The target was a DUF4286 family protein from Muribaculaceae.

Target sequence: MILVNTTFLVESGLEGEWTVWAHTVYIPTAVSAGYRHPLLMRVFSQEDNGGTTYALQIQCDGMPEASDWLDKLQPVLLDEINRRWGQHVLHFTTMMEEVERV

Starting minibinder sequence: RRRVTVRIYTPDGVAVDVPAPDGSTVVVNDDGTIDLTFDDDPTDADKTQAQTLIDLAIWEELR

Predicted starting complex, target first:
């Protein structure tokens, strides 16, 4: 199981518009394509001055599905973000997996 | 009590030094992955919080 986490930095004042888009476009698109357990969280960090940090995470069964998301579907969603908000909403994505439990 | 280790993959396999999020320990591997170890079975929210703080640190180092 691979967790694909996208960190969004959303400029102050855009939180309402951006979260509506995330709930009505981003998440439904992921769910319709078969990606599971979408999670949207606000994350509090020292970098919150002037903006709001969100994590938007999906679960993939393995690396092939995570790669399909990163290469095929997520770029379409991120391109829409870039067109709508430009530099006012920034994003960064990593993959994570559990490798040991003792 | 269950110790859990998760592995974060940096873009393009670049090794980046990052601080340990509260409640975890960090190992930066030579292949550009980062291992976070939690001593007490983390919730999904705990893992997402830690991953996001690491994402922010990686992002800052790469820009």

All structures and binding changes here were computed, not measured, and reflect how a predicted complex was rated for each variant.

## Trial 1

When the binder's proline 11 was mutated to valine, glutamine 51 to lysine and leucine 53 to methionine, predicted binding weakened greatly. The helix residue Gln51 had hydrogen-bonded to the target's Gln57 and Thr94, whereas lysine only rested against target Leu3 and Met96. That polar loss was a plausible cause, though not an isolated one. Val11 kept proline's contact with target Phe92, and position 53 remained peripheral.

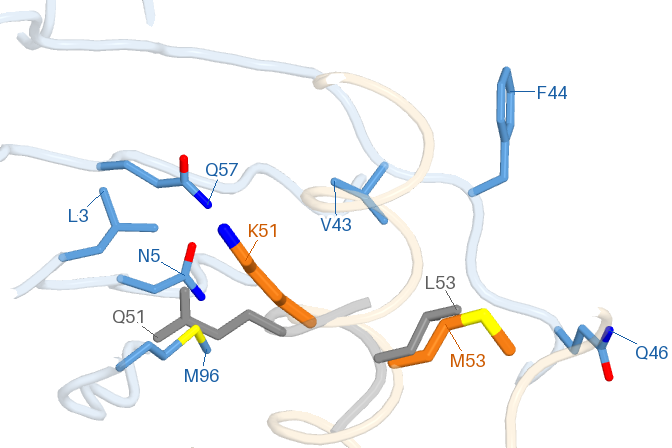
Glutamine 51 to lysine and leucine 53 to methionine near target Asn5, Val43, Gln57 and Met96, with old side chains gray, new ones orange and target residues blue. Here and below, any dashes link polar atoms that lie close in one sampled model; the text counts only contacts that most of the models share.

## Trial 2

With isoleucine 8 changed to glutamine, predicted affinity decreased. On the binder's first strand, Ile8 had packed against the target's Thr94 and Met96. Glutamine offered a hydrogen bond to Thr94 instead, which apparently did not repay the lost hydrophobic packing.

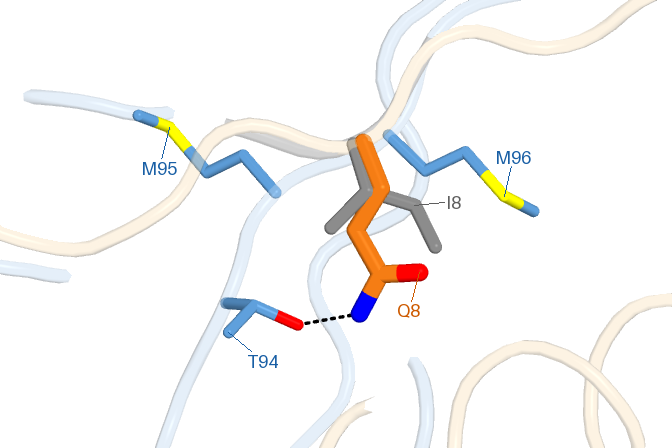
Isoleucine 8 to glutamine beside target Thr94, Met95 and Met96.

## Trial 3

Grafting proline 11 to isoleucine, alanine 15 to proline and proline 19 to threonine onto the current lead, still the starting design, loosened its modelled grip. Loop residue 11 left the target's Phe92 for Leu70 and Thr93, and the binder's Tyr9 lost touch with target Met63. Positions 15 and 19 made no stable contact before or after, although exchanging prolines could have altered the loop's shape.

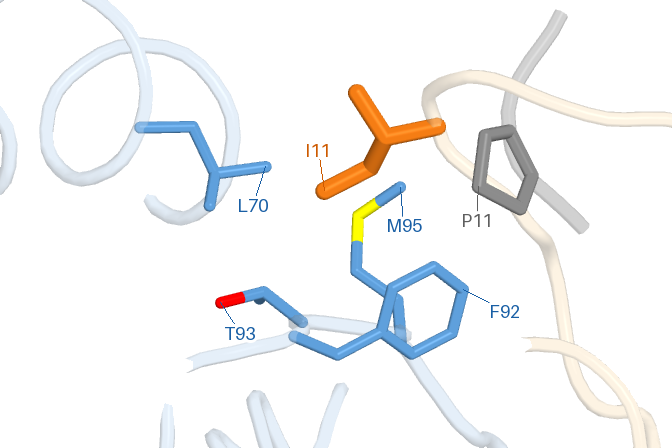
Proline 11 to isoleucine with target Leu70, Phe92, Thr93 and Met95.

## Trial 4

Mutating arginine 3 to phenylalanine, tyrosine 9 to histidine and leucine 53 to phenylalanine was predicted to be highly unfavorable for binding. Position 3 lost its backbone pairing with the target's Val102. His9 kept its hydrogen bonds to target Met95 and Glu97, but the smaller ring no longer packed against Met63 or Glu97. Phe53 found no partner. Loosening at both ends of the binder's strand may have contributed.

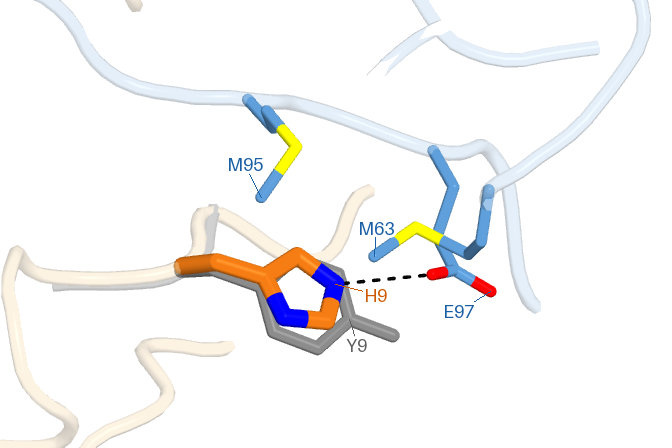
Tyrosine 9 to histidine with target Met63, Met95 and Glu97.

## Trial 5

The binder bearing aspartate 55 to asparagine was predicted to stick better than the current lead, and replaced it. This helix position lay against the target's sheet, hydrogen-bonding to Asn5, Thr7 and Thr94. Asparagine kept those bonds and added one to the backbone of Asn5. An amide can donate as well as accept hydrogen bonds, and it probably suited this uncharged patch better than a carboxylate. Nearby, the binder's Leu56 reached target Thr53, while its Gln51 released target Gln57.

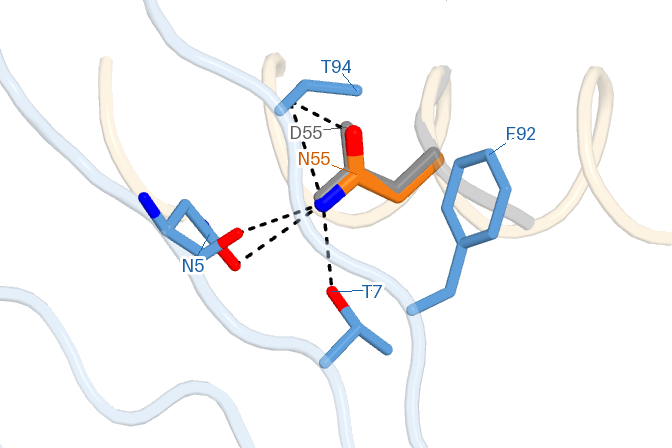
Aspartate 55 to asparagine among target Asn5, Thr7, Phe92 and Thr94.

## Trial 6

When arginine 3 became alanine, tyrosine 9 became isoleucine and aspartate 41 became glutamate, computed binding weakened sharply. Ala3 no longer paired with the target's Val102. Ile9 held on to target Met95 but lost Met63 and, having no hydroxyl, the hydrogen bond to Glu97. In a binder loop, Glu41 failed to keep aspartate's salt bridge with target Arg101. Any of these losses could have mattered.

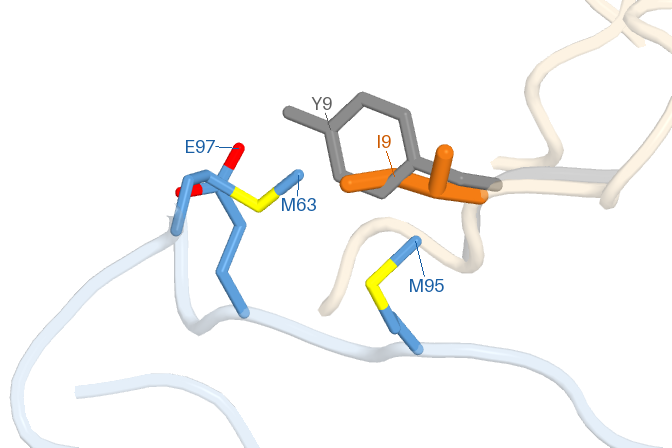
Tyrosine 9 to isoleucine with target Met63, Met95 and Glu97.

## Trial 7

With threonine 5 to isoleucine, glutamine 51 to lysine and leucine 53 to phenylalanine, expected affinity fell. On the strand, Ile5 kept the backbone bond to the target's Val99 but lost that to Glu100. Lys51 again gave up glutamine's hydrogen bonds, including those to target Thr94, and Phe53 had no lasting contact. New salt bridges to target Glu98 and Glu100 apparently did not compensate.

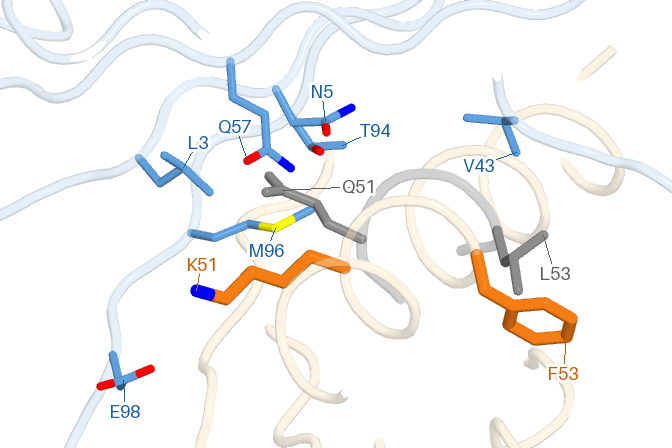
Glutamine 51 to lysine and leucine 53 to phenylalanine near target Leu3, Asn5, Val43, Thr94 and Met96.

## Trial 8

Adding arginine 7 to lysine, isoleucine 8 to alanine and leucine 62 to valine to the current lead greatly loosened its predicted grip. Lys7 reproduced arginine's contacts with the target's Glu97 and Val99, so the shortened hydrophobic side chains were likelier causes. Ala8 no longer packed against target Thr94 and Met96, and Val62, near the helix end, fell short of target Phe92.

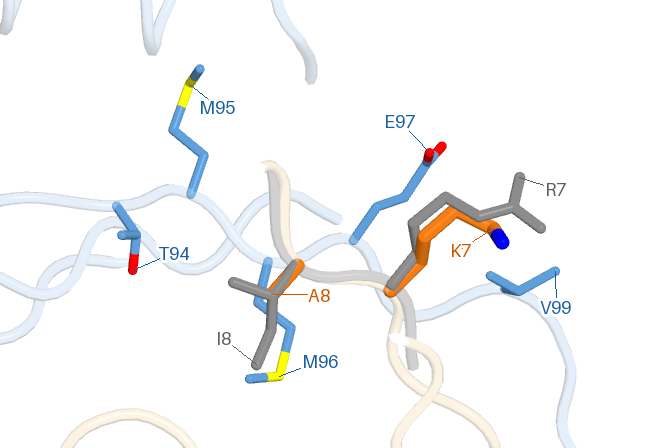
Arginine 7 to lysine and isoleucine 8 to alanine along target Thr94 to Glu97 and Val99.

## Trial 9

Threonine 10 to proline was roughly neutral for predicted binding and was not kept. In the loop after the strand, threonine had no regular partner and proline only grazed the target's Thr94, so little changed at the interface.

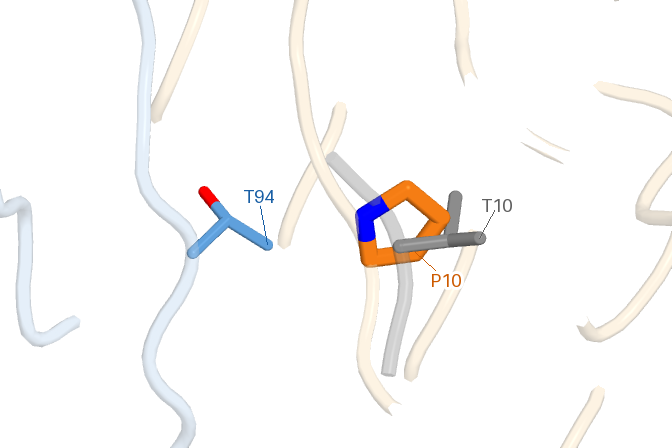
Threonine 10 to proline near target Thr94.

## Trial 10

The binder bearing arginine 7 to tyrosine, isoleucine 8 to aspartate and tyrosine 9 to arginine was predicted to stick far worse than the current lead. The binder shifted, with Tyr7 taking over Tyr9's contacts with the target's Met63 and Met95. Asp8 and Arg9 were left largely disengaged, and the pairing with target Val102 disappeared. The strand seemed to have slipped register, perhaps because charged side chains suited the methionine-rich surface poorly.

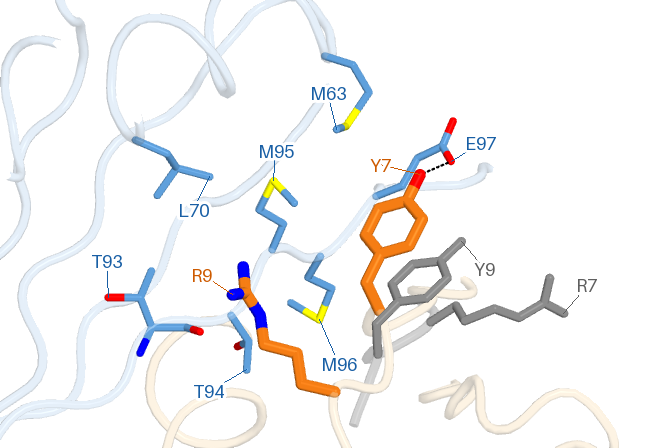
Arginine 7 to tyrosine and tyrosine 9 to arginine near target Met63, Leu70, Met95 and Glu97, with the old binder laid onto the new pose.

## Trial 11

When arginine 2 was changed to glutamate, threonine 52 to serine and tryptophan 59 to tyrosine, modelled binding strengthened, and this variant became the current lead. At the binder's N-terminus, Glu2 turned a like-charge encounter with the target's Arg101 into a salt bridge. In the helix, Ser52 still engaged target Asn5 and Val43 but left Thr7 and Ala55, while Tyr59 retained target Leu90 and Phe92 but left Leu9 and His91. The binder's Lys47, Gln49 and Leu53 gained contacts with target Glu98, Phe44 and Ser45, respectively. Charge reversal was an appealing explanation, but no mutation was tested alone.

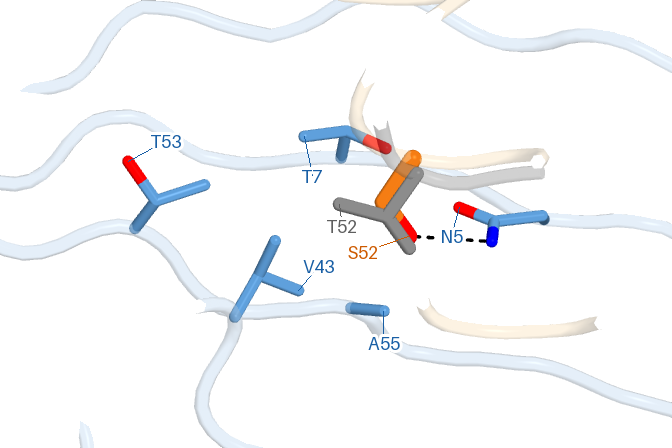
Threonine 52 to serine among target Asn5, Thr7, Val43, Thr53 and Ala55.

## Trial 12

With glutamate 60 changed to arginine, predicted affinity stayed about the same, and the mutation was dropped. This previously unengaged helix position formed a salt bridge with the target's Glu47. Such pairs at an interface's rim often add little, because water competes for both charges.

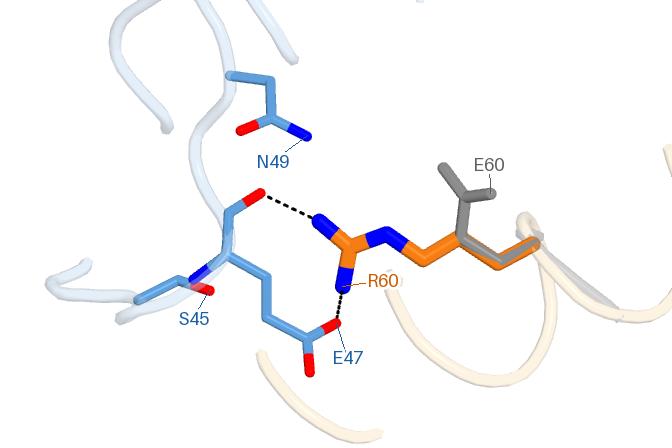
Glutamate 60 to arginine near target Ser45, Glu47 and Asn49.

## Trial 13

Grafting threonine 10 to proline, alanine 45 to aspartate and isoleucine 58 to leucine onto the current lead left its computed grip essentially unchanged, and none was retained. In the helix, Leu58 covered the target's Phe92 as isoleucine had, and Asp45 lay closer against target Met41. Pro10 again only brushed target Thr94. The existing interface was largely preserved.

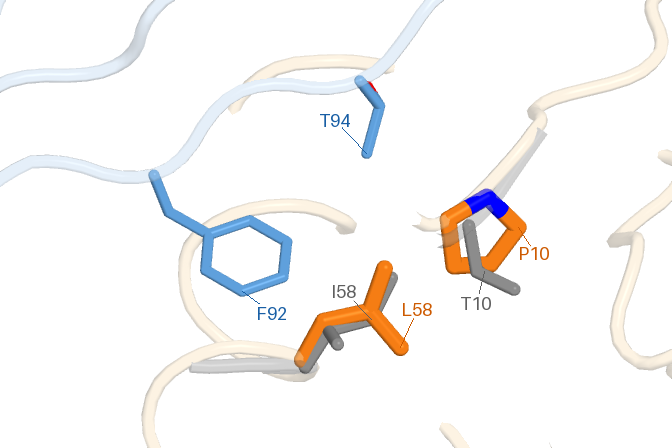
Isoleucine 58 to leucine and threonine 10 to proline with target Phe92 and Thr94.

## Trial 14

Threonine 48 to serine, leucine 56 to lysine and glutamate 60 to arginine were together unfavorable for predicted binding. Ser48 preserved the contacts with the target's Met41 and Gln57, and Arg60 had no stable partner this time. Lys56 traded leucine's packing against target Thr7 and Thr53 for contact with Leu9, hydrogen bonds to Ser45 and Thr53, and a salt bridge with Asp48. These may not have offset the lost packing, though the contacts left the cause uncertain.

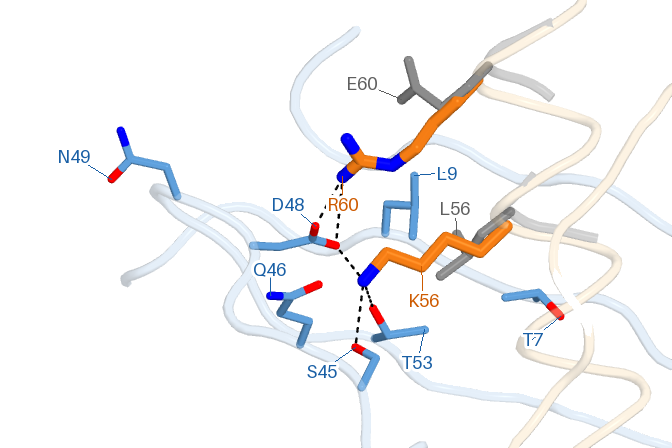
Leucine 56 to lysine and glutamate 60 to arginine near target Thr7, Leu9, Ser45, Asp48 and Thr53.

## Trial 15

The binder bearing leucine 56 to proline was expected to stick less well than the current lead. Proline touched the target's Thr7 but no longer Thr53. Lacking a backbone NH, it may also have strained the helix right beside the binder's Asn55.

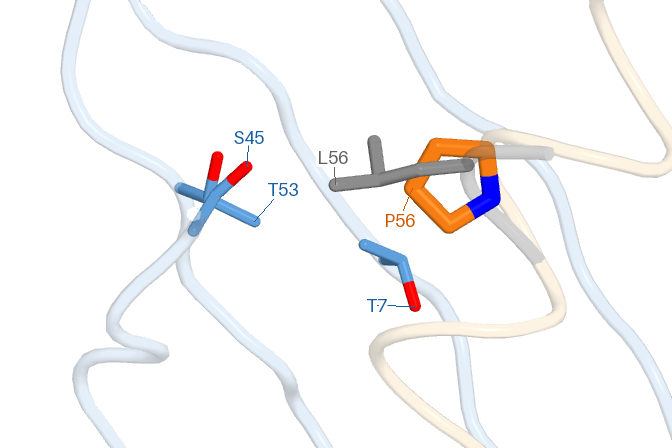
Leucine 56 to proline with target Thr7, Ser45 and Thr53.

## Trial 16

When alanine 15 became proline, predicted binding was about unchanged, and the mutation was not kept. This loop position stayed clear of the target, suggesting that the decline in trial 3 came from the other mutations or their combination.

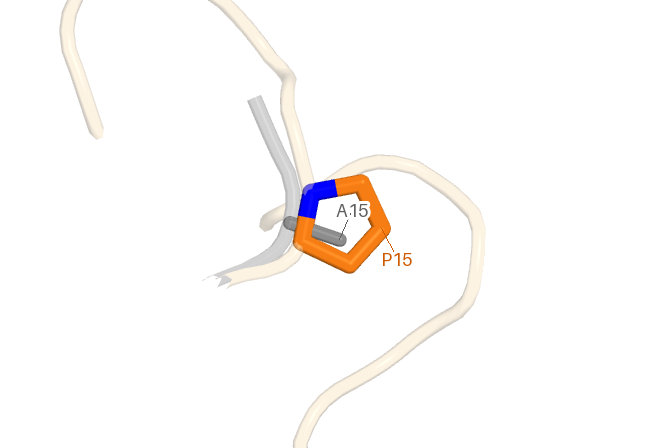
Alanine 15 to proline, with no target residue close enough to be drawn.

## The final design

The best design came from trial 11 and carried arginine 2 to glutamate, threonine 52 to serine, aspartate 55 to asparagine and tryptophan 59 to tyrosine. It was predicted to bind far better than the starting design, with a confidently modelled interface.

Final sequence: RERVTVRIYTPDGVAVDVPAPDGSTVVVNDDGTIDLTFDDDPTDADKTQAQSLINLAIYEELR

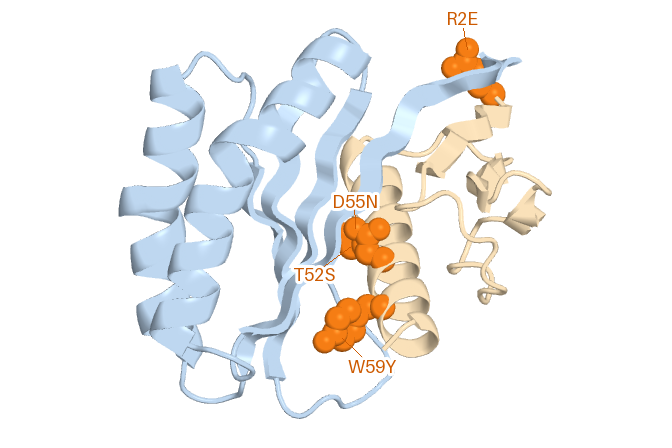
The final complex, with the target pale blue, the binder pale orange and side chains differing from the start as orange spheres.

The predictions favored a binder strand paired with the target's Met95 to Val102, with hydrophobic Ile8 against target Thr94 and Met96, and Tyr9 against target Met95 and Glu97. Along the helix, they favored neutral polar side chains facing the target's Asn5, Thr7 and Thr94: glutamine at 51, serine or threonine at 52 and, most clearly, asparagine over aspartate at 55. Leucine suited binder position 56, and Pro11, isoleucine or leucine at 58, and an aromatic ring at 59 covered target Phe92. An acidic residue facing target Arg101 was probably helpful.

The predictions argued against glutamine at binder position 8 and proline at 56. From combined mutations only, they also disfavored shrinking or charging position 8, replacing Arg3 or Tyr9, and placing lysine at 51 or 56. New polar contacts did not appear to make up for lost hydrophobic packing.